The target was a gamma-glutamylcyclotransferase AIG2-like domain-containing protein from Burkholderiaceae.

Target sequence: MGSEYEFSYFAYGSNMSVRRLVARLPSARVVATGVVTGYKLAFDKVSKDGSGKCDCEHTGVAGDRVYGVIFVVAGGERAALDRFEGVGTGYEPLMVRVETAAGGLYALTYVATKKQTGLRPYHWYKQHVLVGAREANLPEDYVRAINAVVSLEDPDSARTEKELRIYTAA

Starting nanobody, numbered sequentially: EVQLVESGGGLVQAGGSLRLSCAASGSISNIELSRWYRQAPGKQRELVASISFLGITDYVDSVKGRFTISRDNAENTLYLQMNSLKPEDTAVYYCWDLPRGFISKSYWGQGTQVTVSS

Modelled complex:
Amino acid sequence: MGSEYEFSYFAYGSNMSVRRLVARLPSARVVATGVVTGYKLAFDKVSKDGSGKCDCEHTGVAGDRVYGVIFVVAGGERAALDRFEGVGTGYEPLMVRVETAAGGLYALTYVATKKQTGLRPYHWYKQHVLVGAREANLPEDYVRAINAVVSLEDPDSARTEKELRIYTAA
Amino acid sequence: EVQLVESGGGLVQAGGSLRLSCAASGSISNIELSRWYRQAPGKQRELVASISFLGITDYVDSVKGRFTISRDNAENTLYLQMNSLKPEDTAVYYCWDLPRGFISKSYWGQGTQVTVSS
């Protein structure tokens, strides 16, 4: 029995939904909720489907915050995580300091490299973000701000049904 | 360098209780996540329970309501309280610790035998 490496991953978008993330990364386990300061949540990452996805945008402003969930993930699942995050197609990995109730830690996150103002998320994507934020008990005003983001109905209704199926009873 | 040592295993009749302990040797005070695993003869090792540094717990369905994971951070000791034991719980139990860090190496104990007789 040998040693295995694990890494800390900070999710602030659709991957905050534990059910969604574990389906893709079976080793993922929640260890904390936390906040990254000097960053702002935006829905301006350009997606292949024409919609906006979450971005953790560096602003350097002391009052700006992105809340999220810290997972521990097995090292062998790093390549899968990079693929699901779309490394090379609009996101890049970044190490961030996340503050938790029991002190700060460093974690891997993903920030947008392809951005456009005026993008809106599809409704199903926003639902993933909201489910995760509520599961994590993120601050109510933060959750309300996410809920208030204008979202679009996805013209591909089959994709909407596929994405949201994980939240219906089996 | 950290060494994990389990104790508290043994033979117990079905319906009984055991409390497993796992002590870390060396200076490790910032554990991010701790787990108990078990491996029955001829079976693959399975996760039993986990606890994060903030007290977030998770359990495999077969032990929910019967087992409780806890950690005493002052004593750097991980516990598994096992109640209402069944013969199916017979296994070698291993503790597992992950120190806090961006990329961190996990540590395993040597294991302690739990045998539940009918």
């Amino acid at each position: 029995m040998g040693s295995e490496y694990e890494f800390s991953y900070f999710a602030y978008g659709s991957n905050m939904s534990v059910r969604r993330l574990v389906a893709r990364l079976p080793s993922a386990r929640v260890v904390a909720t936390g906040v990254v300061t000097g960053y702002k949540l935006a829905f301006d990452k350009v997606s292949k489907d024409g919609s906006g996805k979450c971005d953790c945008e560096h602003t350097g402003v002391a009052g700006d915050r992105v809340y999220g969930v810290i997972f521990v993930v097995a090292g062998g699942e790093r390549a899968a995580l990079d693929r699901f995050e779309g490394v090379g197609t609009g996101y890049e990995p970044l190490m961030v300091r996340v503050e938790t109730a029991a002190g700060g830690l460093y974690a891997l996150t993903y920030v947008a490299t392809k951005k456009q103002t005026g993008l809106r998320p599809y409704h199903w994507y926003k639902q993933h973000v909201l489910v995760g934020a509520r599961e994590a008990n993120l601050p109510e005003d933060y959750v309300r701000a996410i809920n208030a983001v204008v979202s679009l109905e996805d013209p591909d209704s089959a994709r909407t049904e596929k994405e949201l199926r994980i939240y219906t009873a089996a | 360098e950290v060494q994990l040592v389990e104790s508290g295993g043994g033979l117990v009749q079905a319906g009984g209780s055991l409390r497993l302990s796992c002590a870390a040797s060396g200076s490790i005070s910032n554990i991010e996540l701790s787990r108990w695993y078990r491996q029955a003869p001829g079976k693959q090792r399975e996760l039993v329970a986990s606890i994060s540094f903030l007290g977030i717990t998770d359990y495999v369905d077969s032990v929910k309501g019967r087992f409780t994971i806890s950690r005493d951070n002052a004593e750097n000791t991980l516990y598994l309280q096992m109640n209402s034991l069944k013969p199916e719980d017979t296994a070698v139990y291993y503790c597992w610790d992950l120190p806090r860090g961006f990329i961190s190496k996990s540590y395993w104990g040597q294991g302690t035998q739990v045998t539940v007789s009918s």

All structures and binding effects here were predicted by computer, not measured.

The first step, I103M in CDR3, probably did not alter affinity, per the model. Isoleucine had rested against target Y5, whereas methionine reached target M1, and binder L47 picked up target R29. Trading one hydrophobic contact for another seemed to matter little, and I103 stayed.

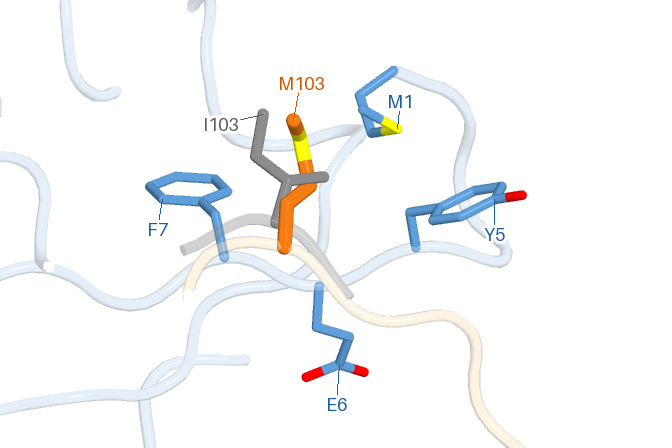
I103M near target M1, Y5, E6 and F7, with the old side chain gray, the new one orange and the target blue. Each close-up shows one of several predicted models, with close polar atoms joined by dashes; the text goes by what most predictions agree on, which may be fewer bonds.

G101R, also in CDR3, brought a predicted decline from the best design so far. The glycine's backbone had hydrogen-bonded to target S8, and the variant could not be placed reliably. A long side chain may not suit this stretch of loop, so G101 remained.

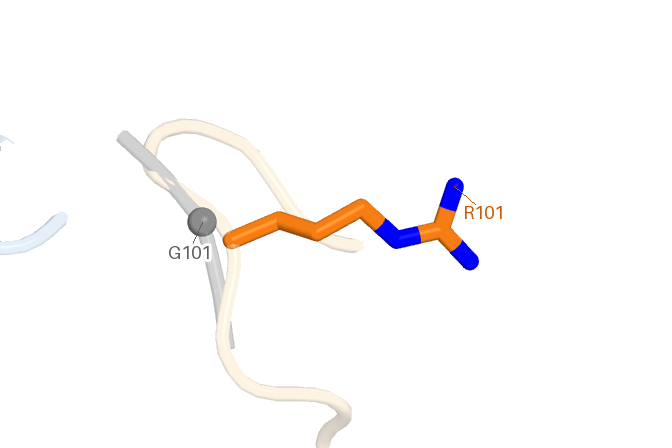
G101R, with no target residue close enough to draw.

Together, R35Y and F102V made a much poorer predicted binder. In CDR1, R35 had formed a salt bridge with target E6. In CDR3, F102 had paired its backbone with target S8 and nestled against target M95, Y106, A107 and L108. Tyrosine lacks the charge and valine the reach, but with the binding mode now uncertain, neither could be blamed alone. Both were dropped.

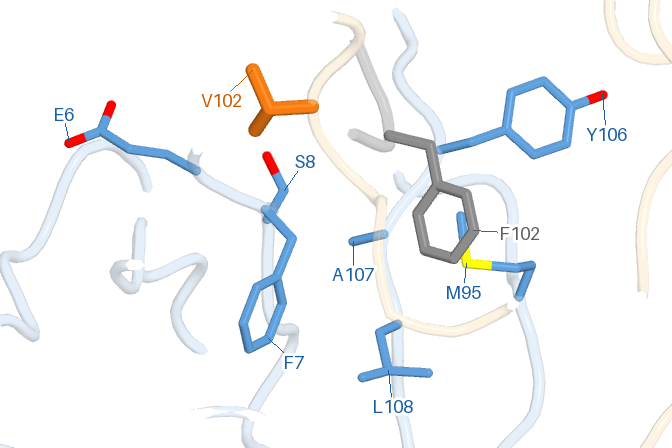
F102V beside target S8, M95 and Y106 to L108.

The variant with E32D and I103F lost modelled binding strength and was set aside. Binder E32 had hydrogen-bonded to target S8 while touching target V31 and V72. The shorter aspartate may have fallen short, or phenylalanine may have fitted awkwardly by target Y5, though no dependable structure emerged to tell.

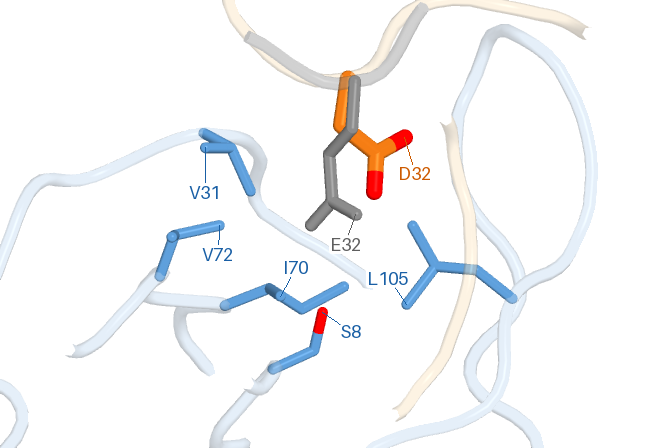
E32D near target S8, V31 and V72.

With S52L in CDR2, the nanobody was predicted to underperform badly and had no clear docking position. Serine had sat against target V31 and hydrogen-bonded to its backbone. Leucine's side chain cannot make that bond, a plausible reason for the decline. S52 stayed.

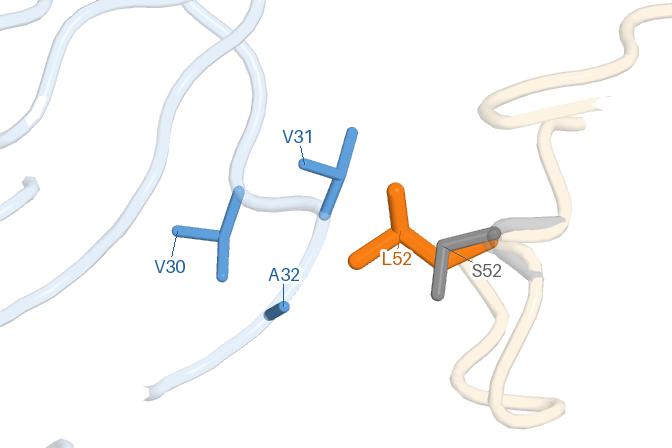
S52L, laid onto the earlier pose, beside target V30, V31 and A32.

L33D in CDR1 was computed to be highly favorable for binding. Leucine had touched target V31 and V72, while aspartate kept only V31. Binder L47 and I56 gained contacts with target R29 and A32, respectively, and the salt bridge from binder R35 to target E6 disappeared. These changes do not readily explain so large a gain, although the nearby positive charge of target R29 might have suited an acid. This became the best design so far.

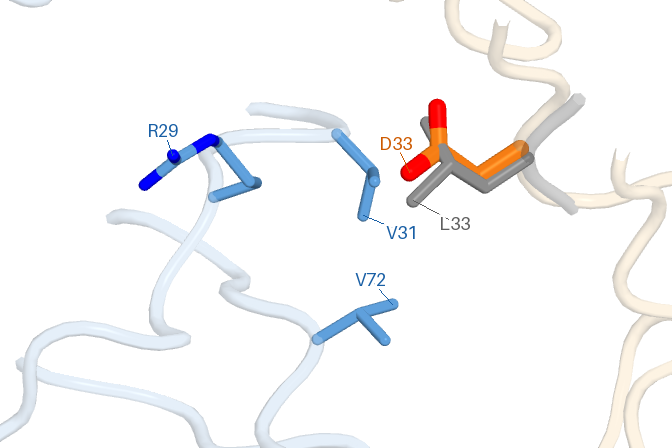
L33D near target R29, V31 and V72.

Per the model, F53V and L54V in CDR2 probably boosted affinity further. Phenylalanine had spread across target A32, T100, A102 and L105, and its replacement met only A102. Position 54 went from target A32, A101 and A102 to A32 alone. Meanwhile, binder R100 gained hydrogen bonds to target T100 and the backbone of target G103, and binder E32 let go of target S8 and V72. Smaller side chains may have let the loops settle differently against the target. Both were carried forward.

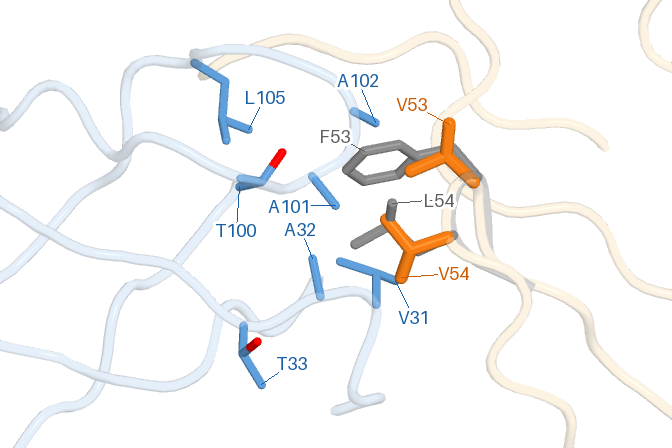
F53V and L54V near target A32, T100 to A102 and L105.

Combining S52A with G101F caused a steep predicted decline. Alanine still touched target V31 but lost the hydrogen bond to its backbone, and phenylalanine only grazed target S8, to which glycine had been bonded. Either loss could have been costly, and neither mutation was kept.

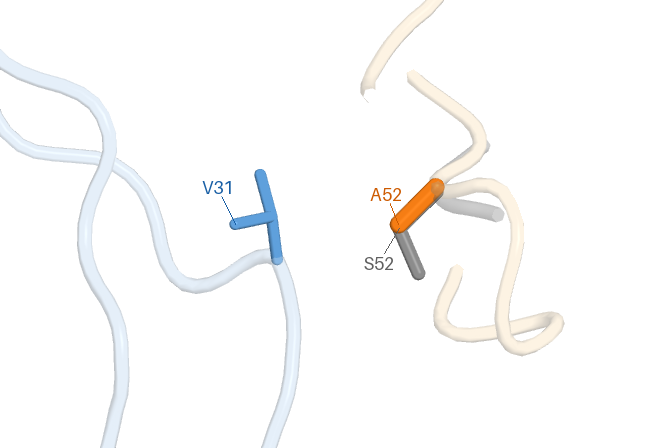
S52A beside target V31.

F102M alone made the nanobody a far poorer predicted binder and was not adopted. Flexible methionine may have replaced the aromatic ring imperfectly against target M95 and Y106 to L108 in this design, but the complex was too uncertain to show why.

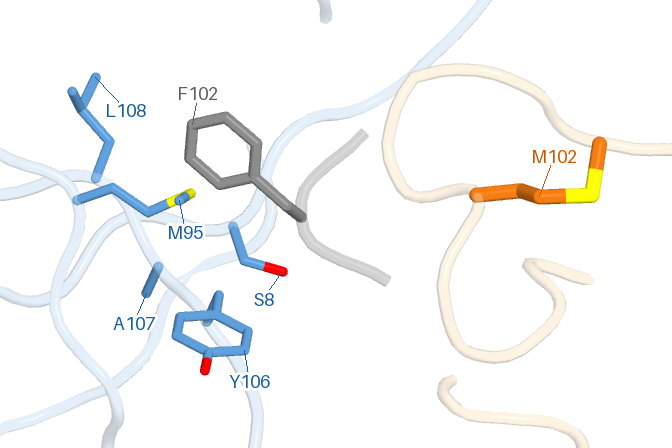
F102M, laid onto the earlier pose, beside target S8, M95 and Y106 to L108.

The variant carrying E32L, R100V and F102M gained greatly in modelled binding strength. Glutamate had touched only target V31, whereas leucine met both V31 and V72, a natural match for two valines. Valine at binder position 100 gave up arginine's hydrogen bonds to target T100, A102 and G103 but stayed against target L105. Methionine preserved the phenylalanine's contacts, and binder V54 gained target A101 and A102.

Swapping two charged residues for hydrophobic ones plausibly suited this nonpolar surface. Since F102M had fared badly alone, its effect appeared to depend on its companions. All three entered the best design so far.

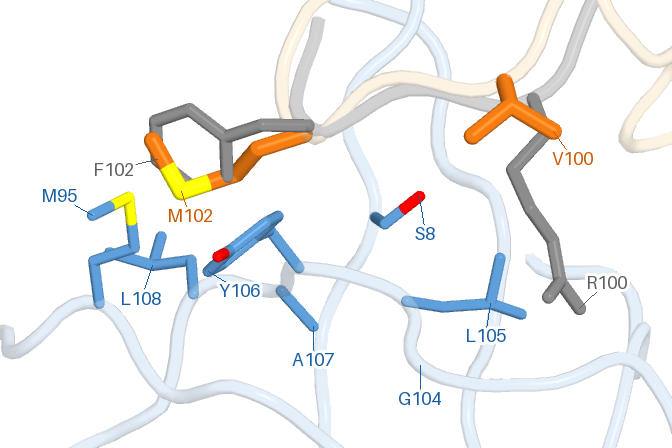
F102M and R100V near target S8, M95 and L105 to L108.

With L32T, V54Q and L98R, the nanobody was predicted to underperform severely, and its placement became unreliable. Binder L32 had covered target V31 and V72, binder V54 three target alanines, and binder L98, in CDR3, target E6 and V72. Each replacement was more polar, which may have weakened these greasy contacts. None was retained.

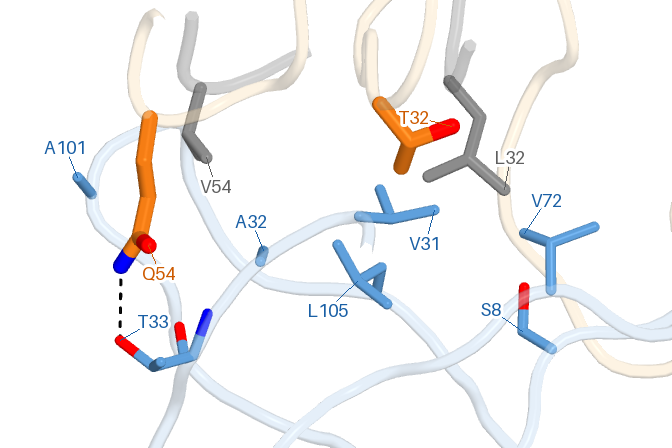
V54Q and L32T near target V31, A32, V72 and A101.

S104D in CDR3 was computed to be strongly unfavorable. Its backbone still paired with target E6, and binder S106 gained a hydrogen bond to that glutamate. However, binder G101 and M102 both lost their bonds to target S8, and M102 slipped off target A107. Placing one acid beside another may have pushed the loop out of line, so S104 stayed.

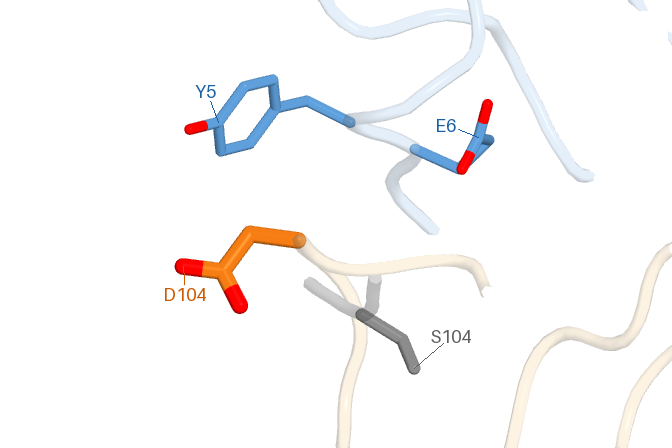
S104D beside target Y5 and E6.

Per the model, L98D probably lowered affinity sharply, leaving no trustworthy arrangement of the complex. Leucine had lain against target E6 and V72, where aspartate would offer a like charge to one and little hydrophobic surface to the other. L98 remained.

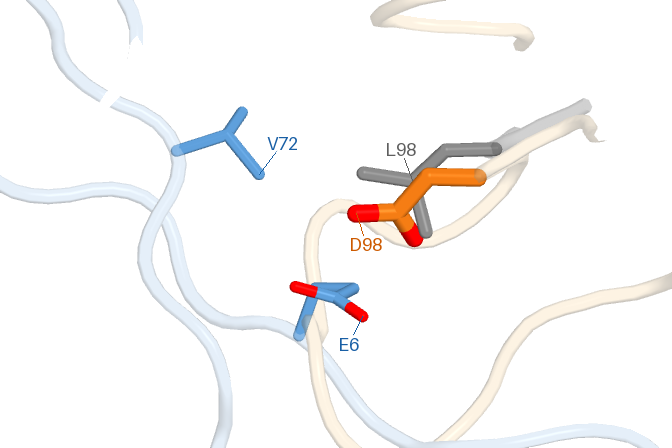
L98D, laid onto the earlier pose, beside target E6 and V72.

L32R, M102F and K105E together produced a large predicted decline and were discarded. They put a charge where leucine had met target V31 and V72, restored the ring by target M95, and reversed the charge of a CDR3 lysine that had leaned on target S3 and Y5. The resulting structure was too doubtful to separate their effects.

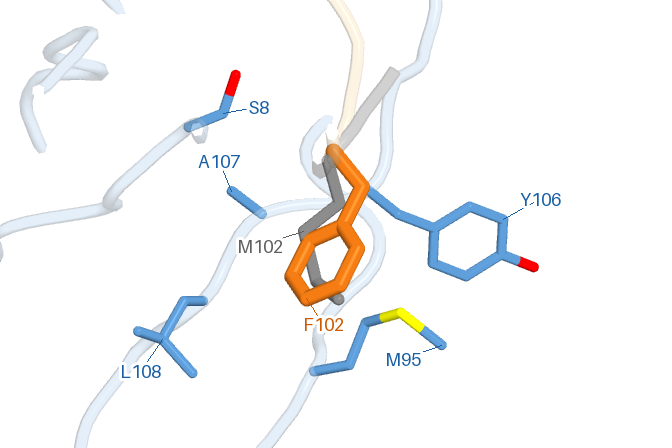
M102F beside target S8, M95 and Y106 to L108.

V53H with I56L, both in CDR2, made a poorer predicted binder. Valine had touched only target A102, while histidine added target L105 and a hydrogen bond to target T100. Leucine settled against target V30 and V31, which isoleucine had merely brushed. Yet binder V100 lost target L105, perhaps displaced by the histidine. The added contacts did not pay off, and both mutations were dropped.

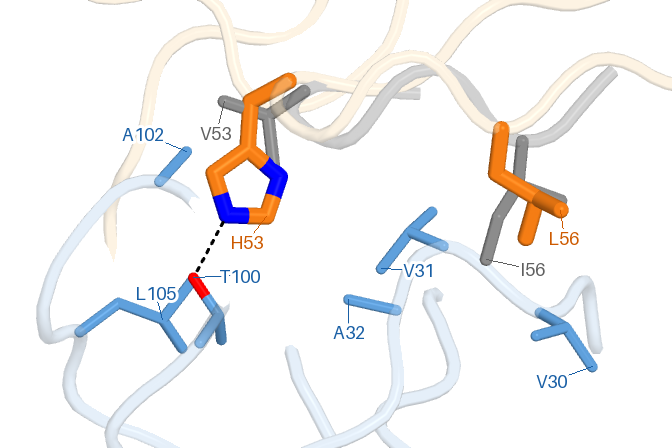
V53H and I56L near target V30, V31, T100, A102 and L105.

The D33P variant lost much of its modelled binding strength and could not be positioned with confidence. Aspartate had contacted target V31. Proline removes the charge and constrains the backbone, either of which might have unsettled CDR1. D33 stayed.

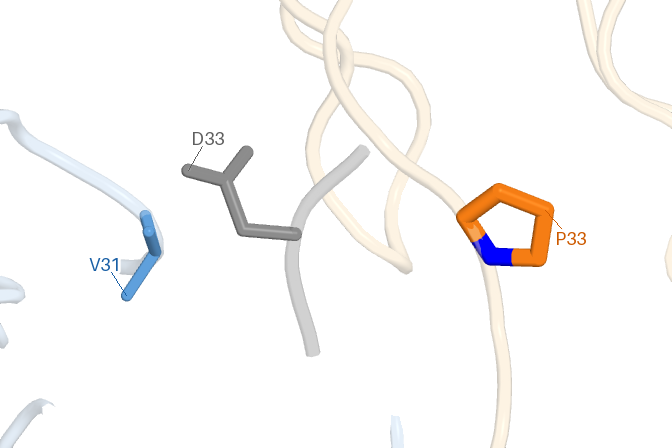
D33P, laid onto the earlier pose, beside target V31.

With R35A, L98H and V100T, the nanobody was predicted to fall far short of the best design so far, with no convincing binding mode. Binder R35 had only skimmed target R29 and V72, but binder L98 had rested on target E6 and V72, and binder V100 on target L105. More polar residues at those two positions may have hurt, though no mutation was isolated. None was kept.

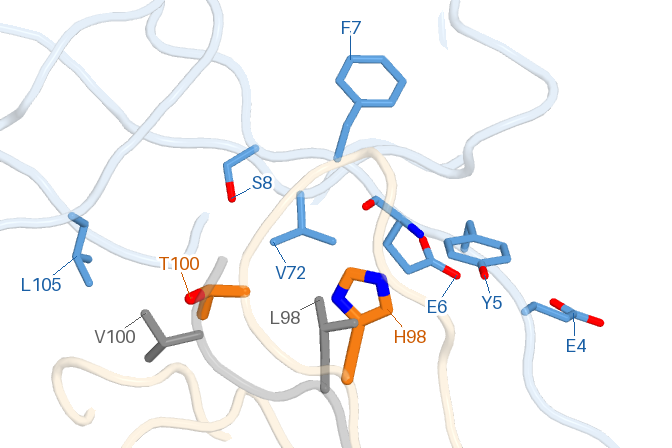
L98H and V100T, laid onto the earlier pose, near target E6, V72 and L105.

The best design overall carried E32L, L33D, F53V, L54V, R100V and F102M. It was predicted to bind far better than the starting nanobody, with a confidently modelled interface.

Final sequence: EVQLVESGGGLVQAGGSLRLSCAASGSISNILDSRWYRQAPGKQRELVASISVVGITDYVDSVKGRFTISRDNAENTLYLQMNSLKPEDTAVYYCWDLPVGMISKSYWGQGTQVTVSS

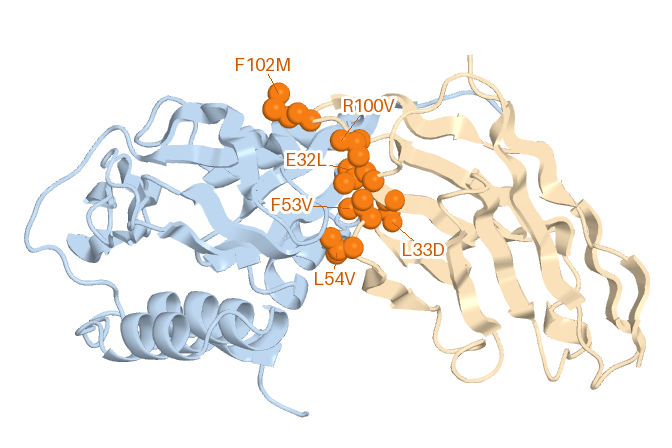
The final complex, with the target pale blue, the binder pale orange and the changed side chains as orange spheres.

Against this target, the predictions favored a CDR3 running alongside the first strand, with the backbones of binder residues 102, 104 and 106 paired to target S8, E6 and E4. They preferred glycine at binder position 101, and serine at 52 to hydrogen-bond with the backbone of target V31.

Around those bonds, the predictions favored hydrophobic side chains on the binder: leucines at 32 and 98 over target V72, compact valines at 53 and 54 by the target's A101 and A102, and valine at 100 against target L105. Position 102 reached target M95 and Y106 to L108, but methionine succeeded there only alongside L32 and V100. Aspartate at 33 was the notable polar exception and gave the only large gain from a single mutation.

The predictions argued against acids at binder positions 98 and 104, next to target E6, as well as bulk at 52 or 101 and proline at 33. Polar replacements at the hydrophobic positions also fared poorly, though mostly in combination.